Editing a nanobody against a PPOX class F420-dependent enzyme

The target was a PPOX class F420-dependent enzyme from Catellatospora, possibly just one domain of the full protein. The binder was a nanobody. Every structure and outcome here was predicted by a model, and none has been tested in the lab.

Target sequence: MPILTEEDVALLNEPQLAHIAVTAFDGSPHVTAVWIDTDGEHIIFNTAKGRVKYDALVRDPRVGVSIVDRANDFRALWVKGTAELVEDGARAHIDKLSHKYLGKDYPFAKEGEERIIVRITPTAKLGQG

Starting nanobody: QVQLVESGGGLVQAGGSLRLSCAASGFTSDNYITHWYRQAPGKEREWVAAIPSGNGNTHYADSVKGRFTISRDNAKNTVYLQMNSLKPEDTAVYYCNVLTFEYEEIYEDYWGQGTQVTVSA

Structure prediction before any mutation:
Amino acid sequence: MPILTEEDVALLNEPQLAHIAVTAFDGSPHVTAVWIDTDGEHIIFNTAKGRVKYDALVRDPRVGVSIVDRANDFRALWVKGTAELVEDGARAHIDKLSHKYLGKDYPFAKEGEERIIVRITPTAKLGQG
Amino acid sequence: QVQLVESGGGLVQAGGSLRLSCAASGFTSDNYITHWYRQAPGKEREWVAAIPSGNGNTHYADSVKGRFTISRDNAKNTVYLQMNSLKPEDTAVYYCNVLTFEYEEIYEDYWGQGTQVTVSA
């Protein structure tokens, strides 16, 4: 039975902000906002090798996700999940996200940067706190 | 200092049309998305539409698809919301919002003061 509902998928497909919580090296929580999308089953974002989120997820794949409709804080998705790091297609994926949010290919690429897809399998859906 | 000014609201009969404008000034980023939101009296604010700064996909809430069109005039630094086939339930204050980005992360969040749209039966 899928954890993500049609309403959750709709929220993930909108150009909303998502907040991703990971466990940093020292065990502390690390939370940042990211561009987000979904394939209907997974929650998906993009990062790069060398970023704090990447290093954290290599060590500990547990992740928290918060997406709240900026217009309506009762329309929200809160989940726990497990991250898989995927190299294949990562450059194309950051461009796809960039088209969603900026309407163009990712304009911040740096020479030598290695993009990474973070594919999150939801494991629990949390109630509104 | 960045300012967003909405205009073009007013009173219109059901089935009519209005075009809202969101004029930006003091704005220096090329990496942003503009949203329209609306809020009717006694209701939660509702997302309506979005247009990225580039020549990318426009986005619409289901309640307005096929009736509203968001567009941009870069020469005037202005985003438009063309509203056709208006219904009384479209009555609201309409707000313009701009999010700027550094990398794939939010950098700045700007809001206009709103323009009233009233659709009479």

The site spanned helices, strands and loops. On the target, P15 and L17 offered nonpolar surface, as did W35 and the stretch from H99 to F108. The basic residues R51, K53, R70 and R115 supplied positive charge. Numbering runs sequentially along each chain, without an antibody scheme. A script chose the edits, all in the nanobody, and applied each set to the best design so far, the incumbent.

1. With N31Y, the binder ranked above the starting design in predicted binding. In CDR1, the asparagine had rested against the target's L102 and F108 and hydrogen-bonded to its K104. The tyrosine kept the nonpolar contacts and reached target P107 as well, although the K104 bonds from this position and from the binder's D30 disappeared. A broad ring probably suited this hydrophobic patch better than a small amide, and exposed hydrogen bonds often add little because water competes for them. This mutant became the incumbent.

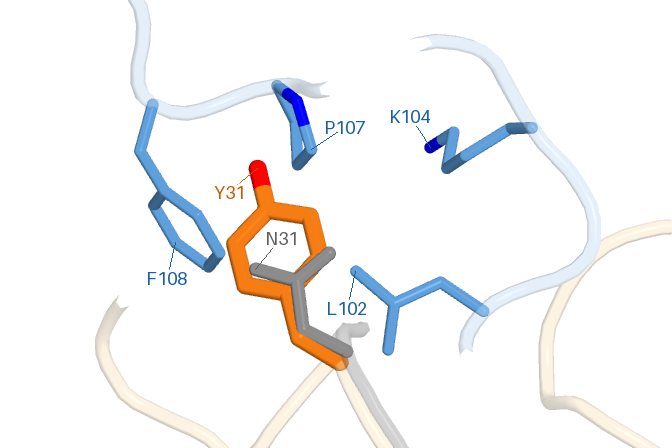
N31Y near target L102, K104, P107 and F108, with the old side chain in gray, the new one in orange and target residues in blue. Only one of the repeated predictions is pictured each time, with dashes for its possible hydrogen bonds; the discussion ignores those that don't recur across predictions.

2. The model suggested that G54V left affinity far lower than before. This CDR2 position kept its backbone hydrogen bond to target L102, and the valine even added contact with target K104, while the binder's F101 slipped off target L17. Those changes hardly explain so large a drop. Glycine can adopt backbone angles that a branched residue resists, so the valine may have strained the loop. G54 stayed.

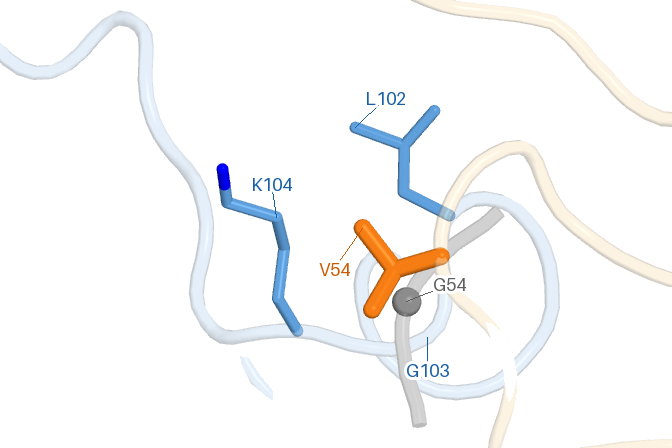
G54V beside target L102, G103 and K104.

3. After Y32S + I106L, the binder was predicted to hold the target more tightly than the incumbent did. Position 32 in CDR1 only grazed the target's Y101 and L102 with either side chain, and position 106 in CDR3 had no lasting contact before or after. The contacts therefore did not explain the gain. An effect on loop shape is possible, but neither edit could be credited alone. Both were carried forward.

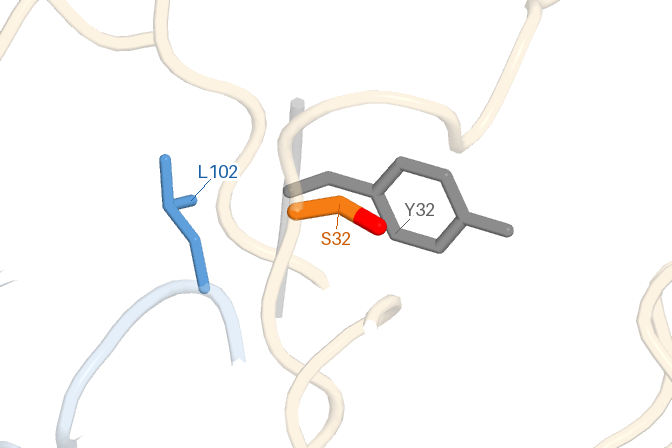
Y32S with target L102 nearby.

4. The predicted interaction suffered badly with E104A + Y107N, both in CDR3. The glutamate had formed salt bridges with the target's R51 and R115, hydrogen-bonded to its Y106 and lain against its W35. Alanine retained only the W35 contact. Meanwhile, the asparagine at 107 lost the tyrosine's hold on target L17 and A33. Shrinking both side chains removed charge pairing and nonpolar contact together, and either loss could have mattered. The incumbent stood.

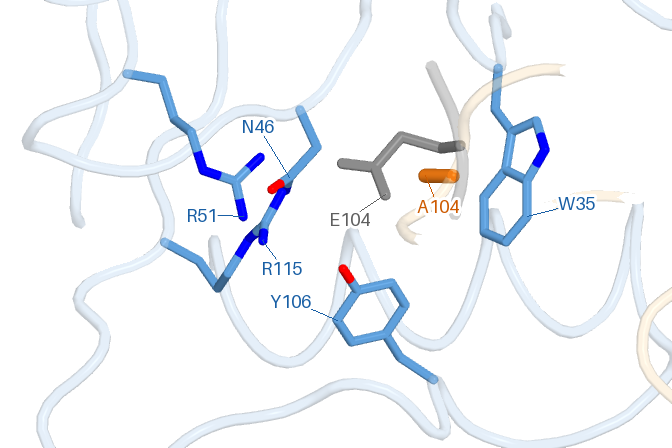
E104A among target W35, N46, R51, Y106 and R115.

5. With L99D + Y107I, the binder ranked far below the incumbent in modelled binding. The CDR3 leucine had touched target L17 and R70, and the aspartate traded that packing for a salt bridge to R70. Isoleucine at 107, though hydrophobic, made no lasting contact where tyrosine had reached L17 and A33. Both edits thus withdrew cover from the target's L17, a plausible cost that neither the salt bridge nor new backbone bonds from CDR3 repaid. The pair was discarded.

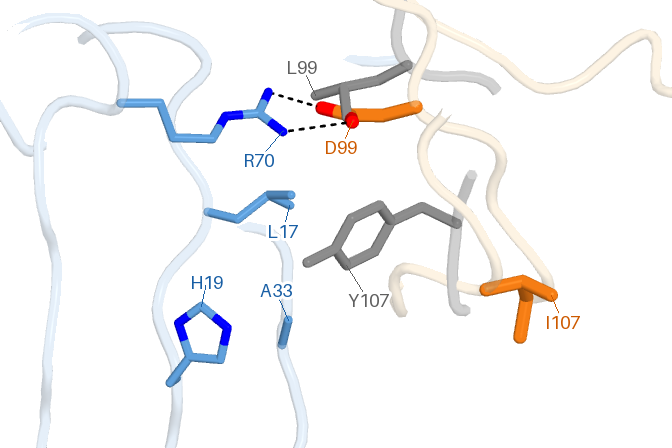
L99D + Y107I with target L17, H19, A33 and R70.

6. The model suggested that I33L left affinity lower than before. The CDR1 isoleucine had nestled against the target's P15 and Y101, whereas leucine merely brushed them. The binder's H35 also came away from P15, and its framework residues E44 and W47 lost contacts. Leucine has the same size and much the same greasiness as isoleucine but branches one carbon farther out, so this spot appeared to be sensitive to shape. I33 was retained.

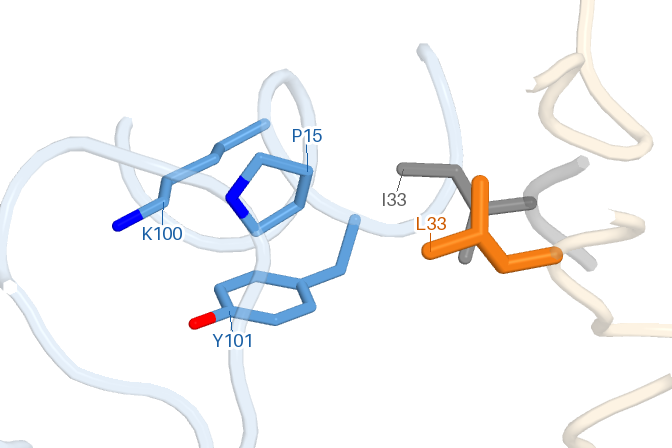
I33L next to target P15, K100 and Y101.

7. After S32Y + E104D, the binder was expected to grip more loosely than the incumbent. The restored tyrosine at 32 still only skimmed the target. The aspartate at 104 preserved the glutamate's contacts, including the salt bridges to target R51 and R115, so no lost contact accounted for the decline. The shorter acid may have paired with poorer geometry, or the tyrosine may have undone part of the gain from mutant 3. Neither edit was kept.

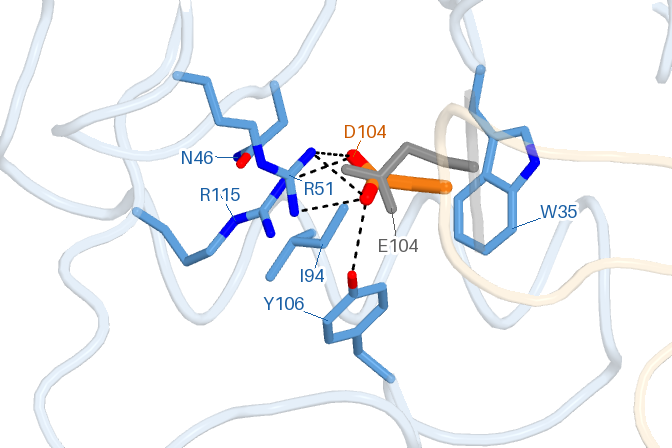
E104D surrounded by target W35, N46, R51, I94, Y106 and R115.

8. The computed interaction suffered heavily with P52S + N57S, both in CDR2. Proline had fitted against the target's Y101, L102 and G103, but serine reached only L102. At 57, the asparagine had leaned on target H99 and hydrogen-bonded to its backbone, and the shorter serine did neither. The binder's I33 and H35 also lost packing. Proline offers both a nonpolar ring and a stiff backbone, so its removal may have loosened the loop, though the edit at 57 could share the blame. The incumbent was unchanged.

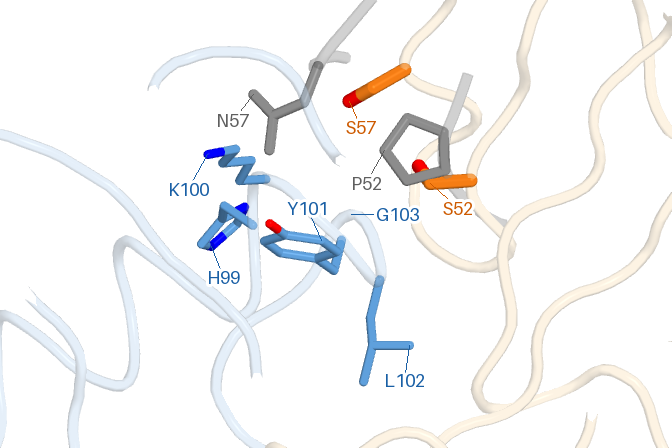
P52S + N57S along target H99, K100, Y101, L102 and G103.

9. With Y31E + Y107N, the binder ranked below the incumbent in predicted binding. The glutamate still touched target L102, P107 and F108, and it added a salt bridge to target K104. Asparagine at 107 again gave up target L17 and A33, and the binder's W47 lost target E14 and P15. As in mutant 5, a new charge pair did not rescue a design that had shed nonpolar contact. Both tyrosines stayed.

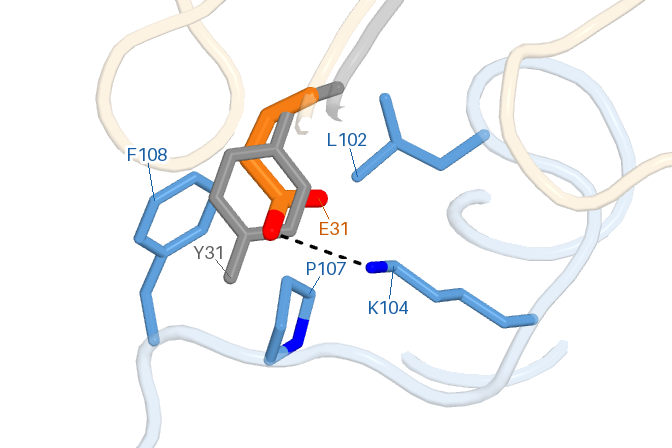
Y31E near target L102, K104, P107 and F108.

10. The model suggested that Y31P + P52A left affinity much lower than before. Proline at 31 touched target L102 and F108 but no longer reached P107. Alanine at 52, like serine earlier, held on to target L102 while losing Y101 and G103. Both CDR1 and CDR2 now covered less of the same target stretch, and moving a proline from one loop to the other may also have altered their shapes. The mutant was dropped.

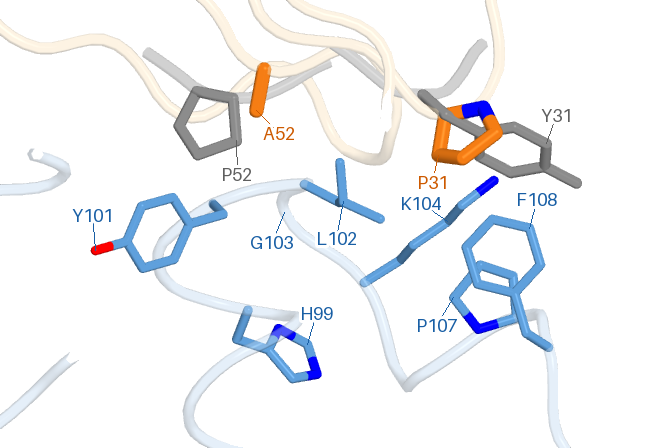
Y31P + P52A with target H99, Y101, L102, G103, K104, P107 and F108.

11. After P52A + Y103L, the binder was predicted to hold on far more loosely than the incumbent. Alanine at 52 again reached only target L102, and the binder's N57 and H59 lost packing against target H99 and K100. In CDR3, leucine at 103 kept the tyrosine's contact with target F108 but not with R51. Every mutant lacking P52 had now fared much worse, which pointed to the proline, although it was never changed alone. The incumbent remained.

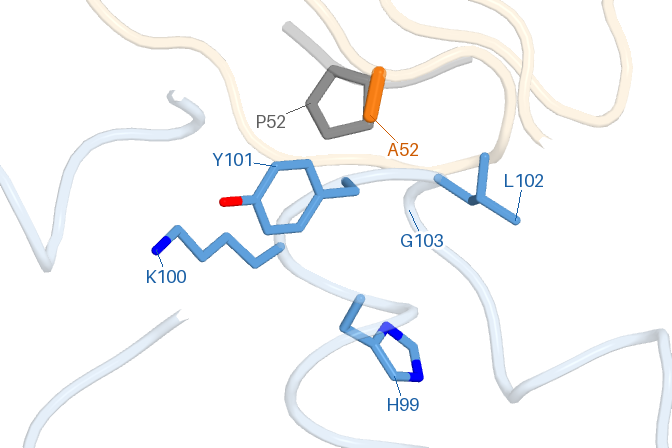
P52A beside target H99, K100, Y101, L102 and G103.

12. The modelled interaction suffered greatly with S32H + E105Q. Histidine at 32 was as marginal to the interface as serine had been. The CDR3 glutamate, however, had formed salt bridges with the target's R51 and K53, and the glutamine only grazed A33. The binder's L99 and Y107 also lost target L17. Since glutamine is nearly the same shape as glutamate, the missing charge was a likely cause, though an indirect effect of the histidine could not be excluded. Both edits were set aside.

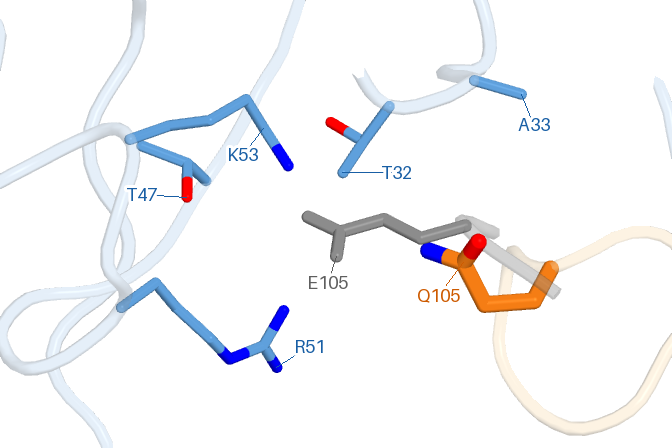
E105Q with target T32, A33, T47, R51 and K53.

13. With E102K, the binder ranked alongside the incumbent in predicted binding. Either side chain at this CDR3 position made only glancing contact with target F108. Reversing the charge probably mattered little because the residue had no charged partner on the target, unlike the nearby glutamates at 104 and 105. With no gain, the edit was not adopted.

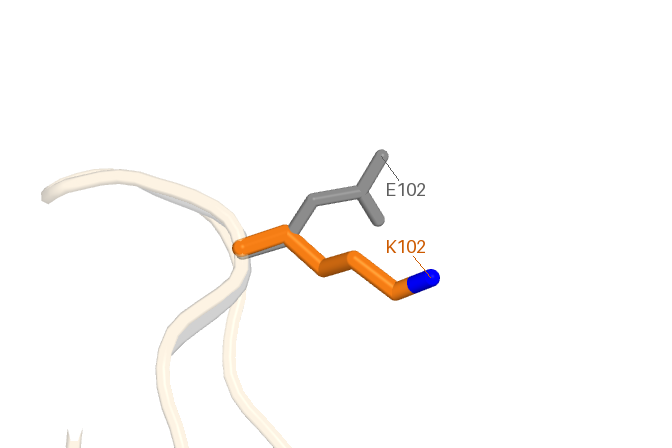
E102K, with no target residue close enough to be drawn.

14. The model suggested that N97Y + E104M left affinity about where it was. Tyrosine at 97 in CDR3 kept the hydrogen bond to target R70 and added packing against it, while the framework's Y37 gained hydrogen bonds to target Q16 and D69. Methionine at 104 gave up the salt bridges and target Y106, but lay against target W35 and I94. The acid at 104 was therefore not indispensable in this pairing. A long nonpolar side chain may have compensated where alanine could not, or gains around 97 may have masked a loss. The incumbent was kept.

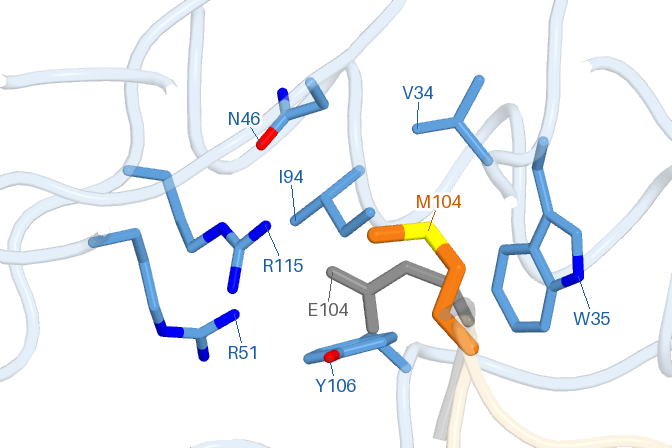
E104M among target V34, W35, N46, R51, I94, Y106 and R115.

15. After I33K + D109N, the binder was expected to hold the target much more weakly than the incumbent did. The model could not place it with confidence, so the new contacts were unknown. Lysine put a charge where isoleucine had met the target's P15 and Y101, and asparagine removed the CDR3 charge that had paired with target R70. Either could have unsettled the complex, and neither was carried forward.

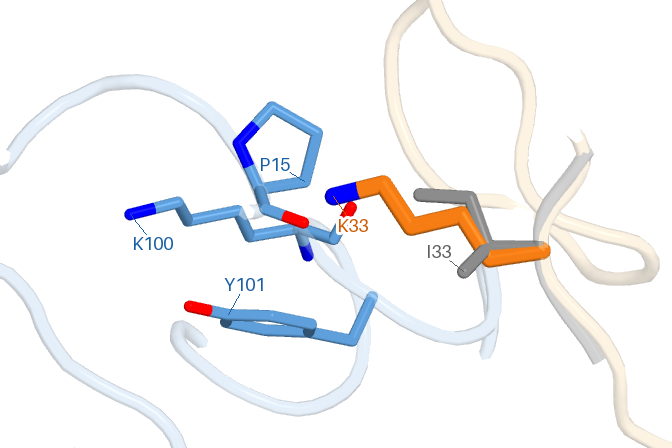
I33K, laid onto the earlier design's pose, with target P15, K100 and Y101.

16. The predicted interaction benefited from N55G + T100V. Position 55 in CDR2 only brushed target G103 before and after, and position 100 in CDR3 made no lasting contact either way, so the contacts offered no explanation. Glycine may have eased the CDR2 turn, or valine may have helped CDR3 settle, but the edits were not tested separately. This mutant became the incumbent.

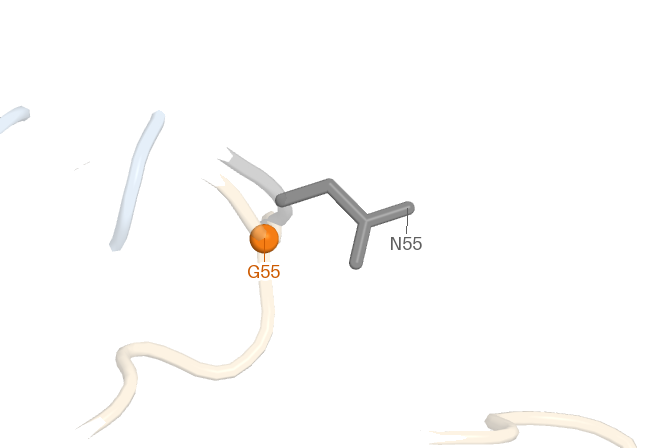
N55G, with no target residue near enough to be shown.

The best design overall was mutant 16, carrying N31Y + Y32S + N55G + T100V + I106L. Its predicted binding ranked far above that of the starting nanobody, and the model was moderately confident in its interface.

Final sequence: QVQLVESGGGLVQAGGSLRLSCAASGFTSDYSITHWYRQAPGKEREWVAAIPSGGGNTHYADSVKGRFTISRDNAKNTVYLQMNSLKPEDTAVYYCNVLVFEYEELYEDYWGQGTQVTVSA

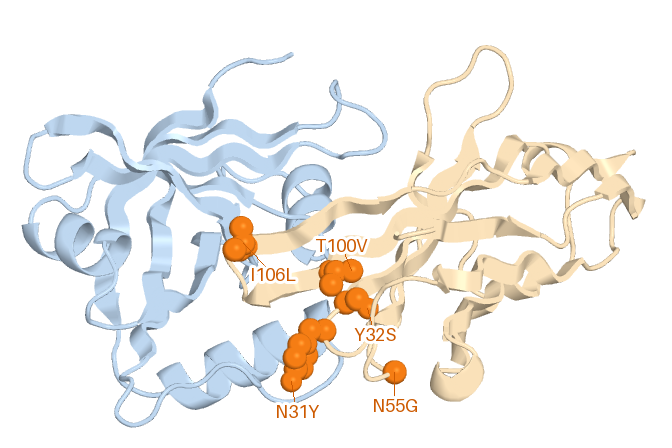
The whole final complex, with the target in pale blue, the binder in pale orange and side chains that differ from the start as orange spheres.

For this target, the predictions favored close nonpolar packing flanked by acidic side chains. The binder did best with an aromatic ring at 31 over target L102, P107 and F108, isoleucine at 33 against target P15 and Y101, and proline at 52 with glycine at 54 beside target L102. In CDR3, the binder's L99, F101 and Y107 covered target L17. Its E104, E105 and D109 faced the target's R51, K53, R70 and R115, although methionine at 104 was tolerated alongside N97Y.

The predictions argued against shrinking the packing residues, adding a branched side chain at 54, or giving up nonpolar contact for a new salt bridge. Mutants that neutralized 105 or 109 also fared poorly, though each carried a second edit. Charge at 102 made little difference, while paired edits at positions with little or no target contact (32 with 106, and 55 with 100) brought predicted gains, so such supporting positions are worth exploring.